# Side-chain swaps in a nanobody against a Caenorhabditis tropicalis FBA_2 protein

The target, an FBA_2 domain-containing protein from Caenorhabditis tropicalis: MDPERISLSDINWPDQDLNVFLRSWQEGKTNRNLKLADLRTNSERDVKEVLKGCGGRLMDPRNTKFKFRDSNKWIYGGIHIRRKDGRLAVIQNNGFYYFDENQVVSRRQVEEYVDRWRKWNSEERSNTWYGEMFIVYIF

The starting binder, a 114-residue nanobody: QVQLVESGGGLVQAGGSLRLSCAASGSSISGDTVGWYRQAPGKQRELVAAIVFGDILYYADSVKGRFTLSRDNAKNTVYLQMNSLKPEDTAVYYCNVEAFENYWGQGTQVTVSS

Predicted structure:
Amino acid sequence: MDPERISLSDINWPDQDLNVFLRSWQEGKTNRNLKLADLRTNSERDVKEVLKGCGGRLMDPRNTKFKFRDSNKWIYGGIHIRRKDGRLAVIQNNGFYYFDENQVVSRRQVEEYVDRWRKWNSEERSNTWYGEMFIVYIF
Amino acid sequence: QVQLVESGGGLVQAGGSLRLSCAASGSSISGDTVGWYRQAPGKQRELVAAIVFGDILYYADSVKGRFTLSRDNAKNTVYLQMNSLKPEDTAVYYCNVEAFENYWGQGTQVTVSS
Repeated sequence: MDPERISLSDINWPDQDLNVFLRSWQEGKTNRNLKLADLRTNSERDVKEVLKGCGGRLMDPRNTKFKFRDSNKWIYGGIHIRRKDGRLAVIQNNGFYYFDENQVVSRRQVEEYVDRWRKWNSEERSNTWYGEMFIVYIF
Repeated sequence: QVQLVESGGGLVQAGGSLRLSCAASGSSISGDTVGWYRQAPGKQRELVAAIVFGDILYYADSVKGRFTLSRDNAKNTVYLQMNSLKPEDTAVYYCNVEAFENYWGQGTQVTVSS
């Protein structure tokens, strides 16, 4: 009933549905055993609407990394949100797609990473979701 | 818990200068992303300038060369120095720490007369 892994492709969920998905998880109401959600989109997403009310924090990939469970995968930076019990989820949709333990992140790479944050906060409608991927790593 | 208080607004003639302050209490904001936003009547709130991750500076094209961010970590305060002010800079200015929420306080009014 509560899956550990969700993997969907070519979804066209409205931003509000992704927001409800995240908020319901944060409140402990749904997907209580979830470890990974890999949700590929076929449409543009407004990151601010997806994360509305989630308390998300964009983390500096130069000094933030976590080993994802028993995998060889290391997650750098990303948008951090917390469930009400304190459990961490990391959203990779404006982060680096580097998984090696010893990845060195340069200032230039950080500036490119931050440019995505800037686009989220511009006067123009934010439609700058980079890539089709929306991955939630739950630690 | 971090609380942010904007100050330093006022009435100034075109070409003048103001310095806005964003003073934080509670936790340190030295490594955080702190943004200055403004909202003019009838317009959407817009990002003006930011210190991202405590060290990467961003300025909107409309203010580049005129506005300067700085920080005093000992006072847990971020400053926005606004020079060569124009009537179109008239707005309520807000500071916000992206990571904590979309709360918007009262802001500080900047009015630039010609």

The site combined a helical stretch of the target, from Arg107 to Asn121, with loop residues around Arg57 to Arg62. The binder's CDR2 lay along the helix and reached that loop, while its Thr33, Leu47, Ala50, Val52 and Glu98 gathered around target Trp117.

Numbering is sequential along each chain, with no antibody scheme, and all swaps are in the binder. Every structure, gain, loss and neutral effect described here was computed rather than measured.

## Round 1: p.Phe53Val + p.Ala99Tyr

Binder Phe53 sat between the target's loop (Leu58, Met59, Asp60) and helix (Val110, Tyr113, Val114), and binder Ala99 grazed target Gly55 to Arg57. The variant was predicted to bind worse and could not be placed reliably. Valine may have been too short to span loop and helix.

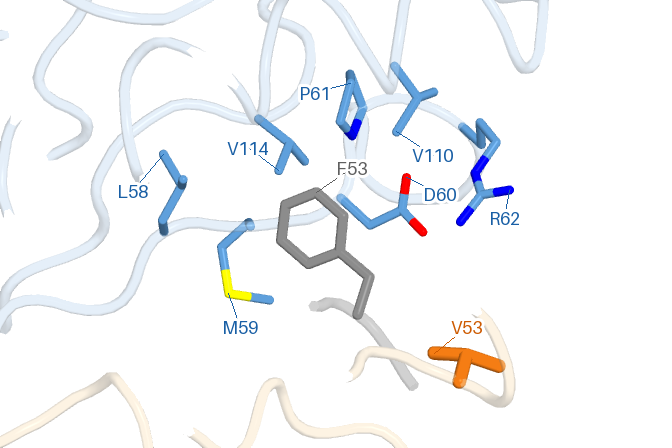
The p.Phe53Val swap overlaid on the earlier pose near target Leu58, Met59 and Val114, with the old side chain gray, the new one orange and target residues blue. Here and below, any dashes link polar atoms that lie close in one sampled model; the text goes by what most predictions agree on, which may be fewer bonds.

## Round 2: p.Phe53Tyr + p.Asp55Asn + p.Tyr58Gln

Besides the ring at 53, this changed binder Asp55, salt-bridged to target Arg62 and Arg107, and binder Tyr58, which leaned on target Arg118. A predicted loss followed, with no dependable pose. Neutral asparagine cannot form salt bridges, which was one possible cost.

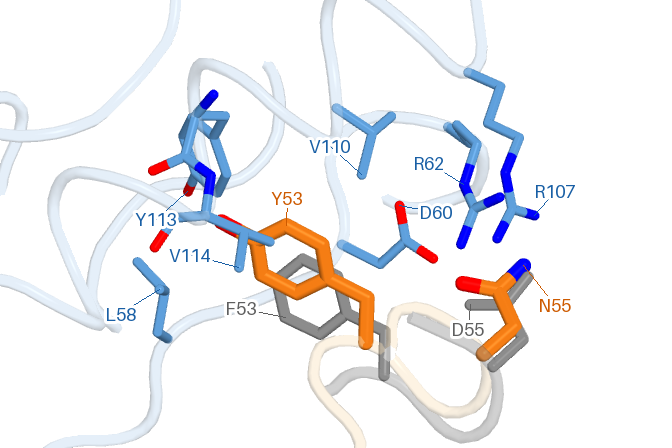
The p.Phe53Tyr and p.Asp55Asn swaps on the earlier pose, with target Arg62, Arg107 and Tyr113.

## Round 3: p.Val52Leu + p.Phe53Asn

Binder Val52 touched target Val114 and Trp117, next to Phe53's place between loop and helix. The pair was predicted to bind worse, and its placement was uncertain. A small polar amide was probably a poor substitute for a ring in these largely nonpolar surroundings.

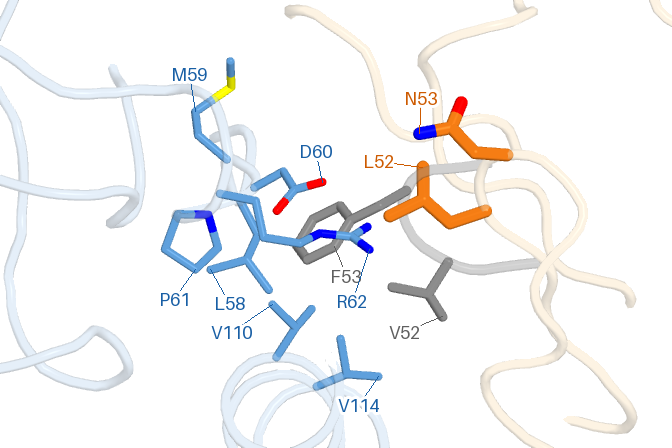
The p.Phe53Asn and p.Val52Leu swaps on the earlier pose, beside target Leu58, Val110 and Val114.

## Round 4: p.Phe53Arg + p.Ala99Arg

Arginines replaced binder Phe53 and Ala99, both in contact with the target's loop. The result was a predicted loss, again without a trustworthy pose. Added positive charge may have been unwelcome near target Arg57 and Arg62, quite apart from removing the ring.

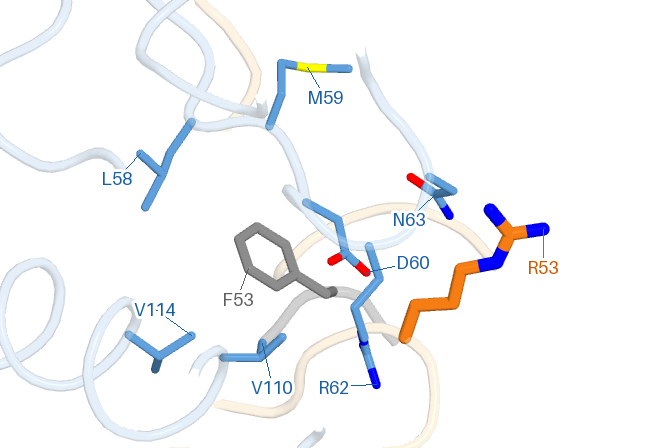
The p.Phe53Arg swap on the earlier pose, near target Asp60, Arg62 and Val110.

## Round 5: p.Thr33Ile + p.Ile56Tyr + p.Glu101Ala

Binder Thr33 touched target Trp117, and binder Ile56 lay over target Val110, Glu111 and Val114. Binder Glu101 had no consistent partner. This variant was predicted to bind better and became the working design.

Tyr56 kept the isoleucine's contacts and reached target Arg107, Ile33 added target Leu58, and Ala101 still had no partner. The pose shifted, bringing CDR3 against target Val47, Gly55 and Gly56, but costing the binder's Asp55 its salt bridge to Arg107 and its Glu98 a hydrogen bond to Trp117. Broader coverage of the helix plausibly helped, though no swap was isolated.

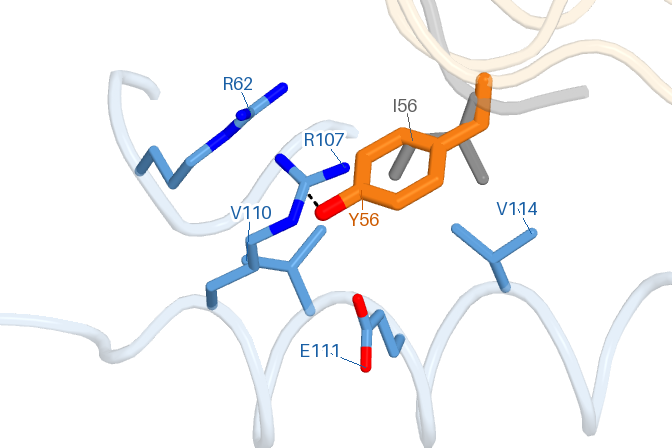
The p.Ile56Tyr swap with target Arg107, Val110, Glu111 and Val114.

## Round 6: p.Gly31Tyr + p.Asp32Glu + p.Phe53Tyr

Binder Gly31 brushed target Asp60, binder Asp32 formed a salt bridge with target Arg57, and Phe53 met the same loop. The predicted loss was large, and no pose was convincing. All three replacements were bigger, so crowding against the loop was a possibility.

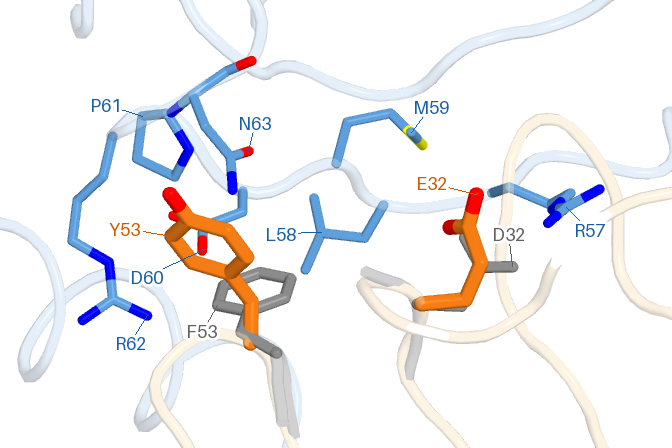
The p.Phe53Tyr and p.Asp32Glu swaps on the earlier pose, along target Arg57 to Asn63.

## Round 7: p.Val52Ser + p.Asp55Ile + p.Tyr58Asp

In the binder, Val52 met target Val114 and Trp117, Asp55 paired with target Arg62, and Tyr58 rested on target Arg118. Changing them was predicted to make binding far worse, leaving the pose unresolved. Giving up nonpolar surface and a charge pair together probably weakened much of CDR2's hold.

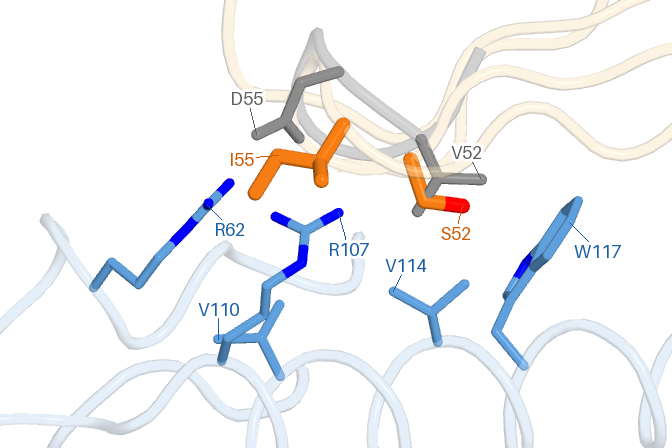
The p.Asp55Ile and p.Val52Ser swaps on the earlier pose, with target Arg62, Val114 and Trp117.

## Round 8: p.Phe53Tyr + p.Tyr58Phe + p.Asn102Leu

A hydroxyl was added to binder Phe53, between loop and helix, and removed from binder Tyr58, beside target Arg118. Binder Asn102 had touched target Lys52. The variant was predicted to bind far worse and had no reliable placement. Tyr53 had now featured in three losses, suggesting that its hydroxyl fitted poorly, though other swaps always accompanied it.

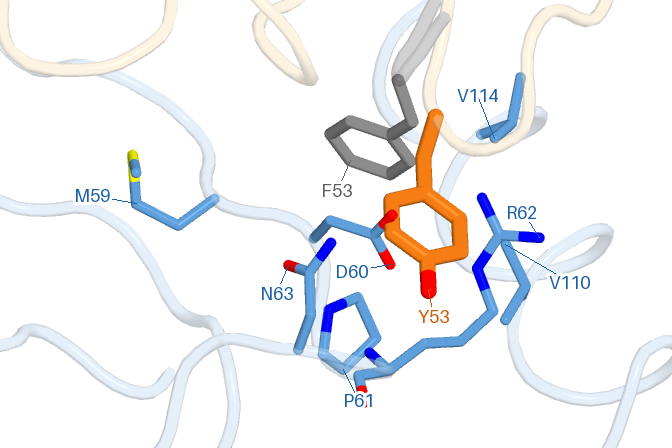
The p.Phe53Tyr swap on the earlier pose, near target Met59, Asp60 and Val114.

## Round 9: p.Ile33Thr + p.Val52Ile + p.Phe100Pro

Binder Ile33 touched target Leu58 and Trp117, and binder Val52 touched Val114 and Trp117. Binder Phe100 lay among target Val47, Lys48, Leu51, Ile79 and Trp120. The combination gave a predicted gain and was carried forward.

The pose shifted again. Pro100 gave up the ring's contacts and made a backbone hydrogen bond to target Arg57, Ile52 kept the valine's partners, and the restored Thr33 retained only Trp117. Binder Glu98 regained its hydrogen bond to Trp117, while binder Asp32 lost Arg57 and Phe53 lost Val110. Proline may have stiffened CDR3, and isoleucine may have filled its space more fully.

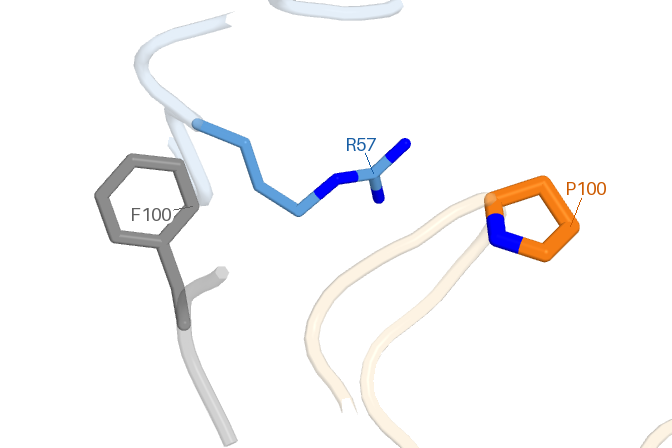
The p.Phe100Pro swap beside target Arg57, with the old binder laid onto the new pose.

## Round 10: p.Phe53Ile + p.Glu98Ser + p.Ala101Val

Binder Phe53 now contacted target Met59, Asp60, Tyr113 and Val114, with a backbone hydrogen bond to Arg62. Binder Glu98 engaged target Trp117 and Arg57, which binder Ala101 only grazed. A large predicted loss came with an uncertain pose. Serine was probably too short to reach Trp117, and isoleucine lacked the flat face of a ring.

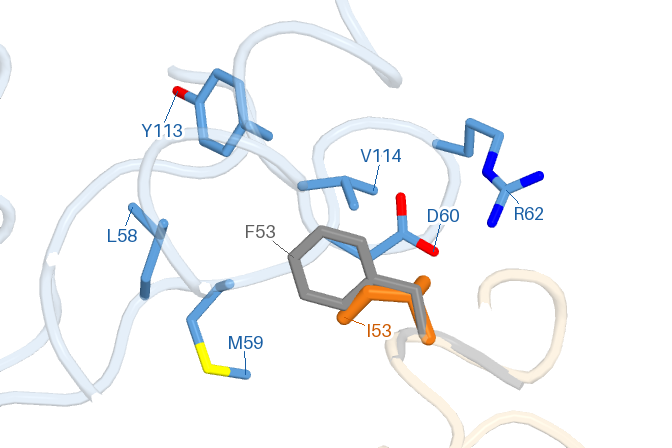
The p.Phe53Ile swap on the earlier pose, among target Met59, Tyr113 and Val114.

## Round 11: p.Ala101Glu + p.Asn102Glu

Binder Ala101 and Asn102 each made only glancing contact with target Arg57. With glutamate at both, the nanobody was predicted to bind better, and this became the working design. The contacts stayed marginal and did not explain the gain. Longer-range attraction to Arg57 was conceivable, but Glu101 had been removed in an earlier predicted gain.

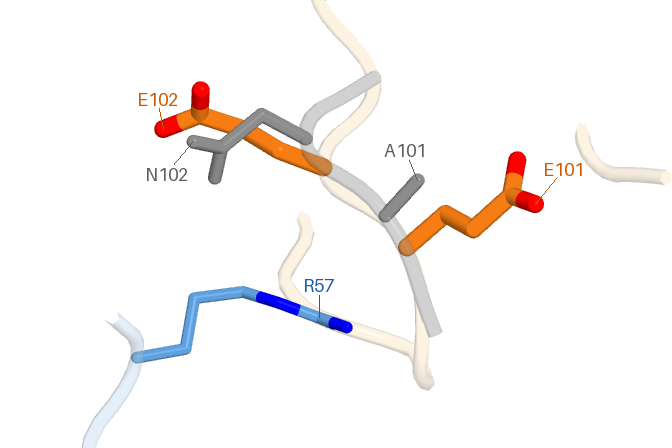
The p.Asn102Glu and p.Ala101Glu swaps near target Arg57.

## Round 12: p.Tyr56Asp + p.Glu101Asp

Binder Tyr56 covered target Val110, Glu111 and Val114, while binder Glu101 skimmed target Arg57. The aspartates were predicted to bind far worse.

Asp56 kept only Val114, and Asp101 remained marginal. Binder Tyr58 left target Arg118 and, along with Phe53, picked up Trp117. The likelier culprit was Asp56, which uncovered nonpolar helix surface and put an acid near target Glu111.

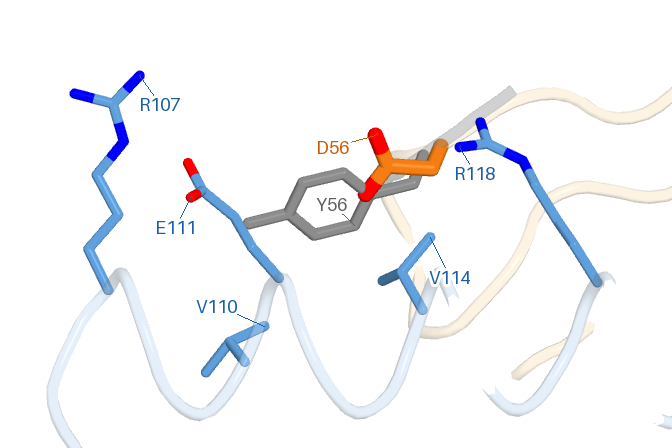
The p.Tyr56Asp swap with target Val110, Glu111 and Val114.

## Round 13: p.Thr33Pro + p.Tyr56His + p.Glu98Pro

Binder Thr33 touched target Trp117, binder Glu98 hydrogen-bonded to it, and Tyr56 lay further along the helix. The outcome was a large predicted loss with no credible pose. The prolines could have distorted the backbone facing Trp117, and Pro98 could not reproduce the side-chain hydrogen bond.

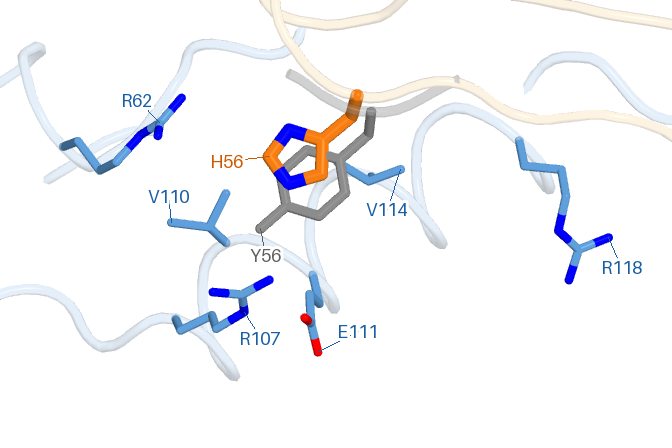
The p.Tyr56His swap near target Val110, Glu111 and Val114.

## Round 14: p.Phe53Val + p.Tyr56Trp

These binder rings shared target Val114, with Phe53 extending to the loop and Tyr56 to Val110 and Glu111. Predicted binding became far worse.

Val53 touched only target Arg62 and Tyr113, and Trp56 lost Glu111. New contacts appeared elsewhere, but the binder's Asp55 lost its salt bridge to Arg62 and its Tyr58 left Arg118. A bigger ring at 56 apparently could not compensate for a smaller residue at 53, and may itself have fitted badly.

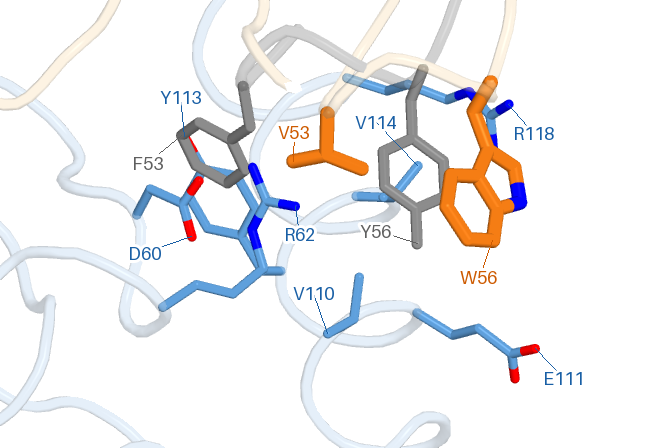
The p.Phe53Val and p.Tyr56Trp swaps with target Arg62, Val110, Tyr113 and Val114.

## Round 15: p.Thr33Met + p.Ile52Tyr + p.Glu98Phe

Binder Thr33, Ile52 and Glu98 all met target Trp117, and Ile52 also touched Val114. The predicted loss was large, and the variant found no reliable position. Three bulkier side chains probably overfilled the space around the tryptophan, while also removing its hydrogen-bond partner.

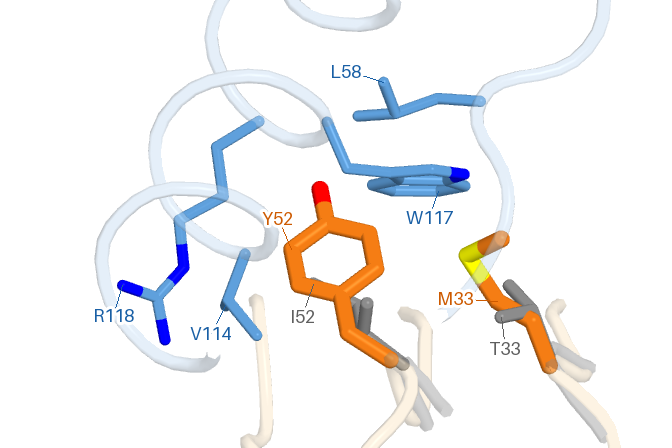
The p.Ile52Tyr and p.Thr33Met swaps on the earlier pose, near target Val114 and Trp117.

## Round 16: p.Thr33Asn + p.Tyr58Glu + p.Glu101Trp

Binder Tyr58 rested on target Arg118 and hydrogen-bonded to Ser122. Binder Thr33 touched Trp117, and Glu101 grazed Arg57. This set was predicted to bind far worse.

Glu58 formed a salt bridge with Arg118, but Asn33 scarcely reached Trp117 and Trp101 stayed marginal. The binder also lost Glu98's hydrogen bond to Trp117 and Leu47's contact with Asn121. The new charge pair seemingly did not offset the missing ring and the looser fit around the tryptophan.

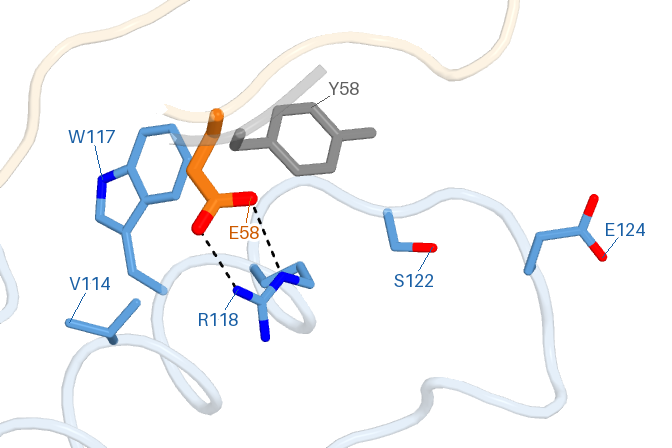
The p.Tyr58Glu swap with target Trp117, Arg118 and Ser122.

## Round 17: p.Ala50Ile + p.Phe53Lys

Binder Ala50 sat against target Trp117, and Phe53 joined loop to helix. Another large predicted loss resulted, with the pose in doubt. Isoleucine may have crowded the tryptophan, while lysine traded the ring for a flexible cation near target Arg62.

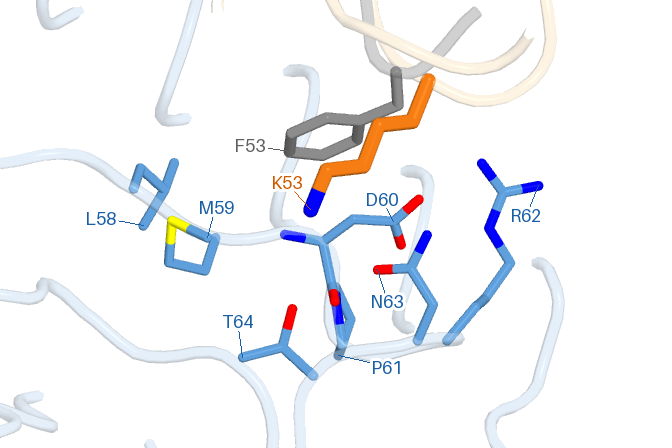
The p.Phe53Lys swap on the earlier pose, beside target Met59, Asp60 and Arg62.

## Round 18: p.Phe53Asn + p.Glu98Ile + p.Ala99Asp

Binder Phe53 spanned loop and helix, Glu98 hydrogen-bonded to target Trp117, and Ala99 brushed target Arg57. The variant was predicted to bind far worse and could not be positioned with confidence. Losing both the ring and the hydrogen bond probably outweighed any attraction between Asp99 and Arg57.

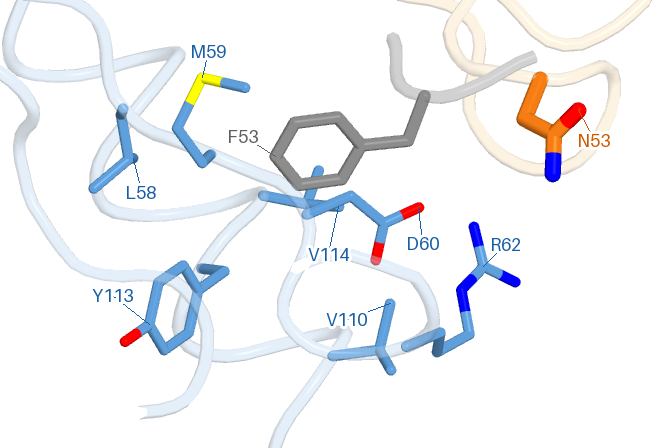
The p.Phe53Asn swap on the earlier pose, near target Met59, Tyr113 and Val114.

## The resulting design

The best design overall came from round 11: QVQLVESGGGLVQAGGSLRLSCAASGSSISGDTVGWYRQAPGKQRELVAAIIFGDYLYYADSVKGRFTLSRDNAKNTVYLQMNSLKPEDTAVYYCNVEAPEEYWGQGTQVTVSS

Its net changes were p.Val52Ile + p.Ile56Tyr + p.Phe100Pro + p.Asn102Glu, positions 33 and 101 having reverted. It was predicted to bind far better than the starting nanobody, with moderate confidence in the modelled interface.

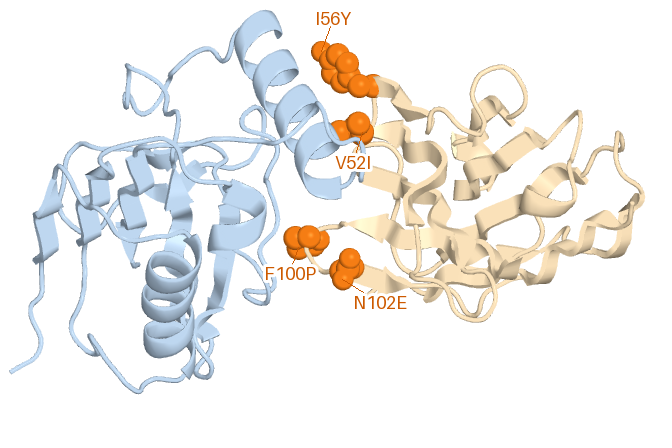
The whole final complex, with the target pale blue, the binder pale orange and side chains differing from the start as orange spheres.

## What the predictions favored for this target

Because swaps always came in groups, these preferences are inferences. CDR2 carried much of the interface. The predictions favored binder Phe53 between the target's loop and helix, since every variant replacing it was a predicted loss, even with tyrosine. They also favored Tyr56 over target Val110, Glu111 and Val114, Asp55 opposite target Arg62, and Tyr58 against target Arg118 and Ser122.

Around target Trp117, the preferred binder residues were compact: Ala50, a branched aliphatic at 52, and threonine or isoleucine at 33, supported by framework Leu47 and a hydrogen bond from Glu98. Near target Arg57, the best model had the binder's Pro100 and two glutamates, whose role remained unclear.

The predictions argued against replacing the CDR2 rings with small or charged residues, putting an acid at binder position 56, adding much bulk around target Trp117, and giving up the carboxylates of binder Asp55 or Glu98.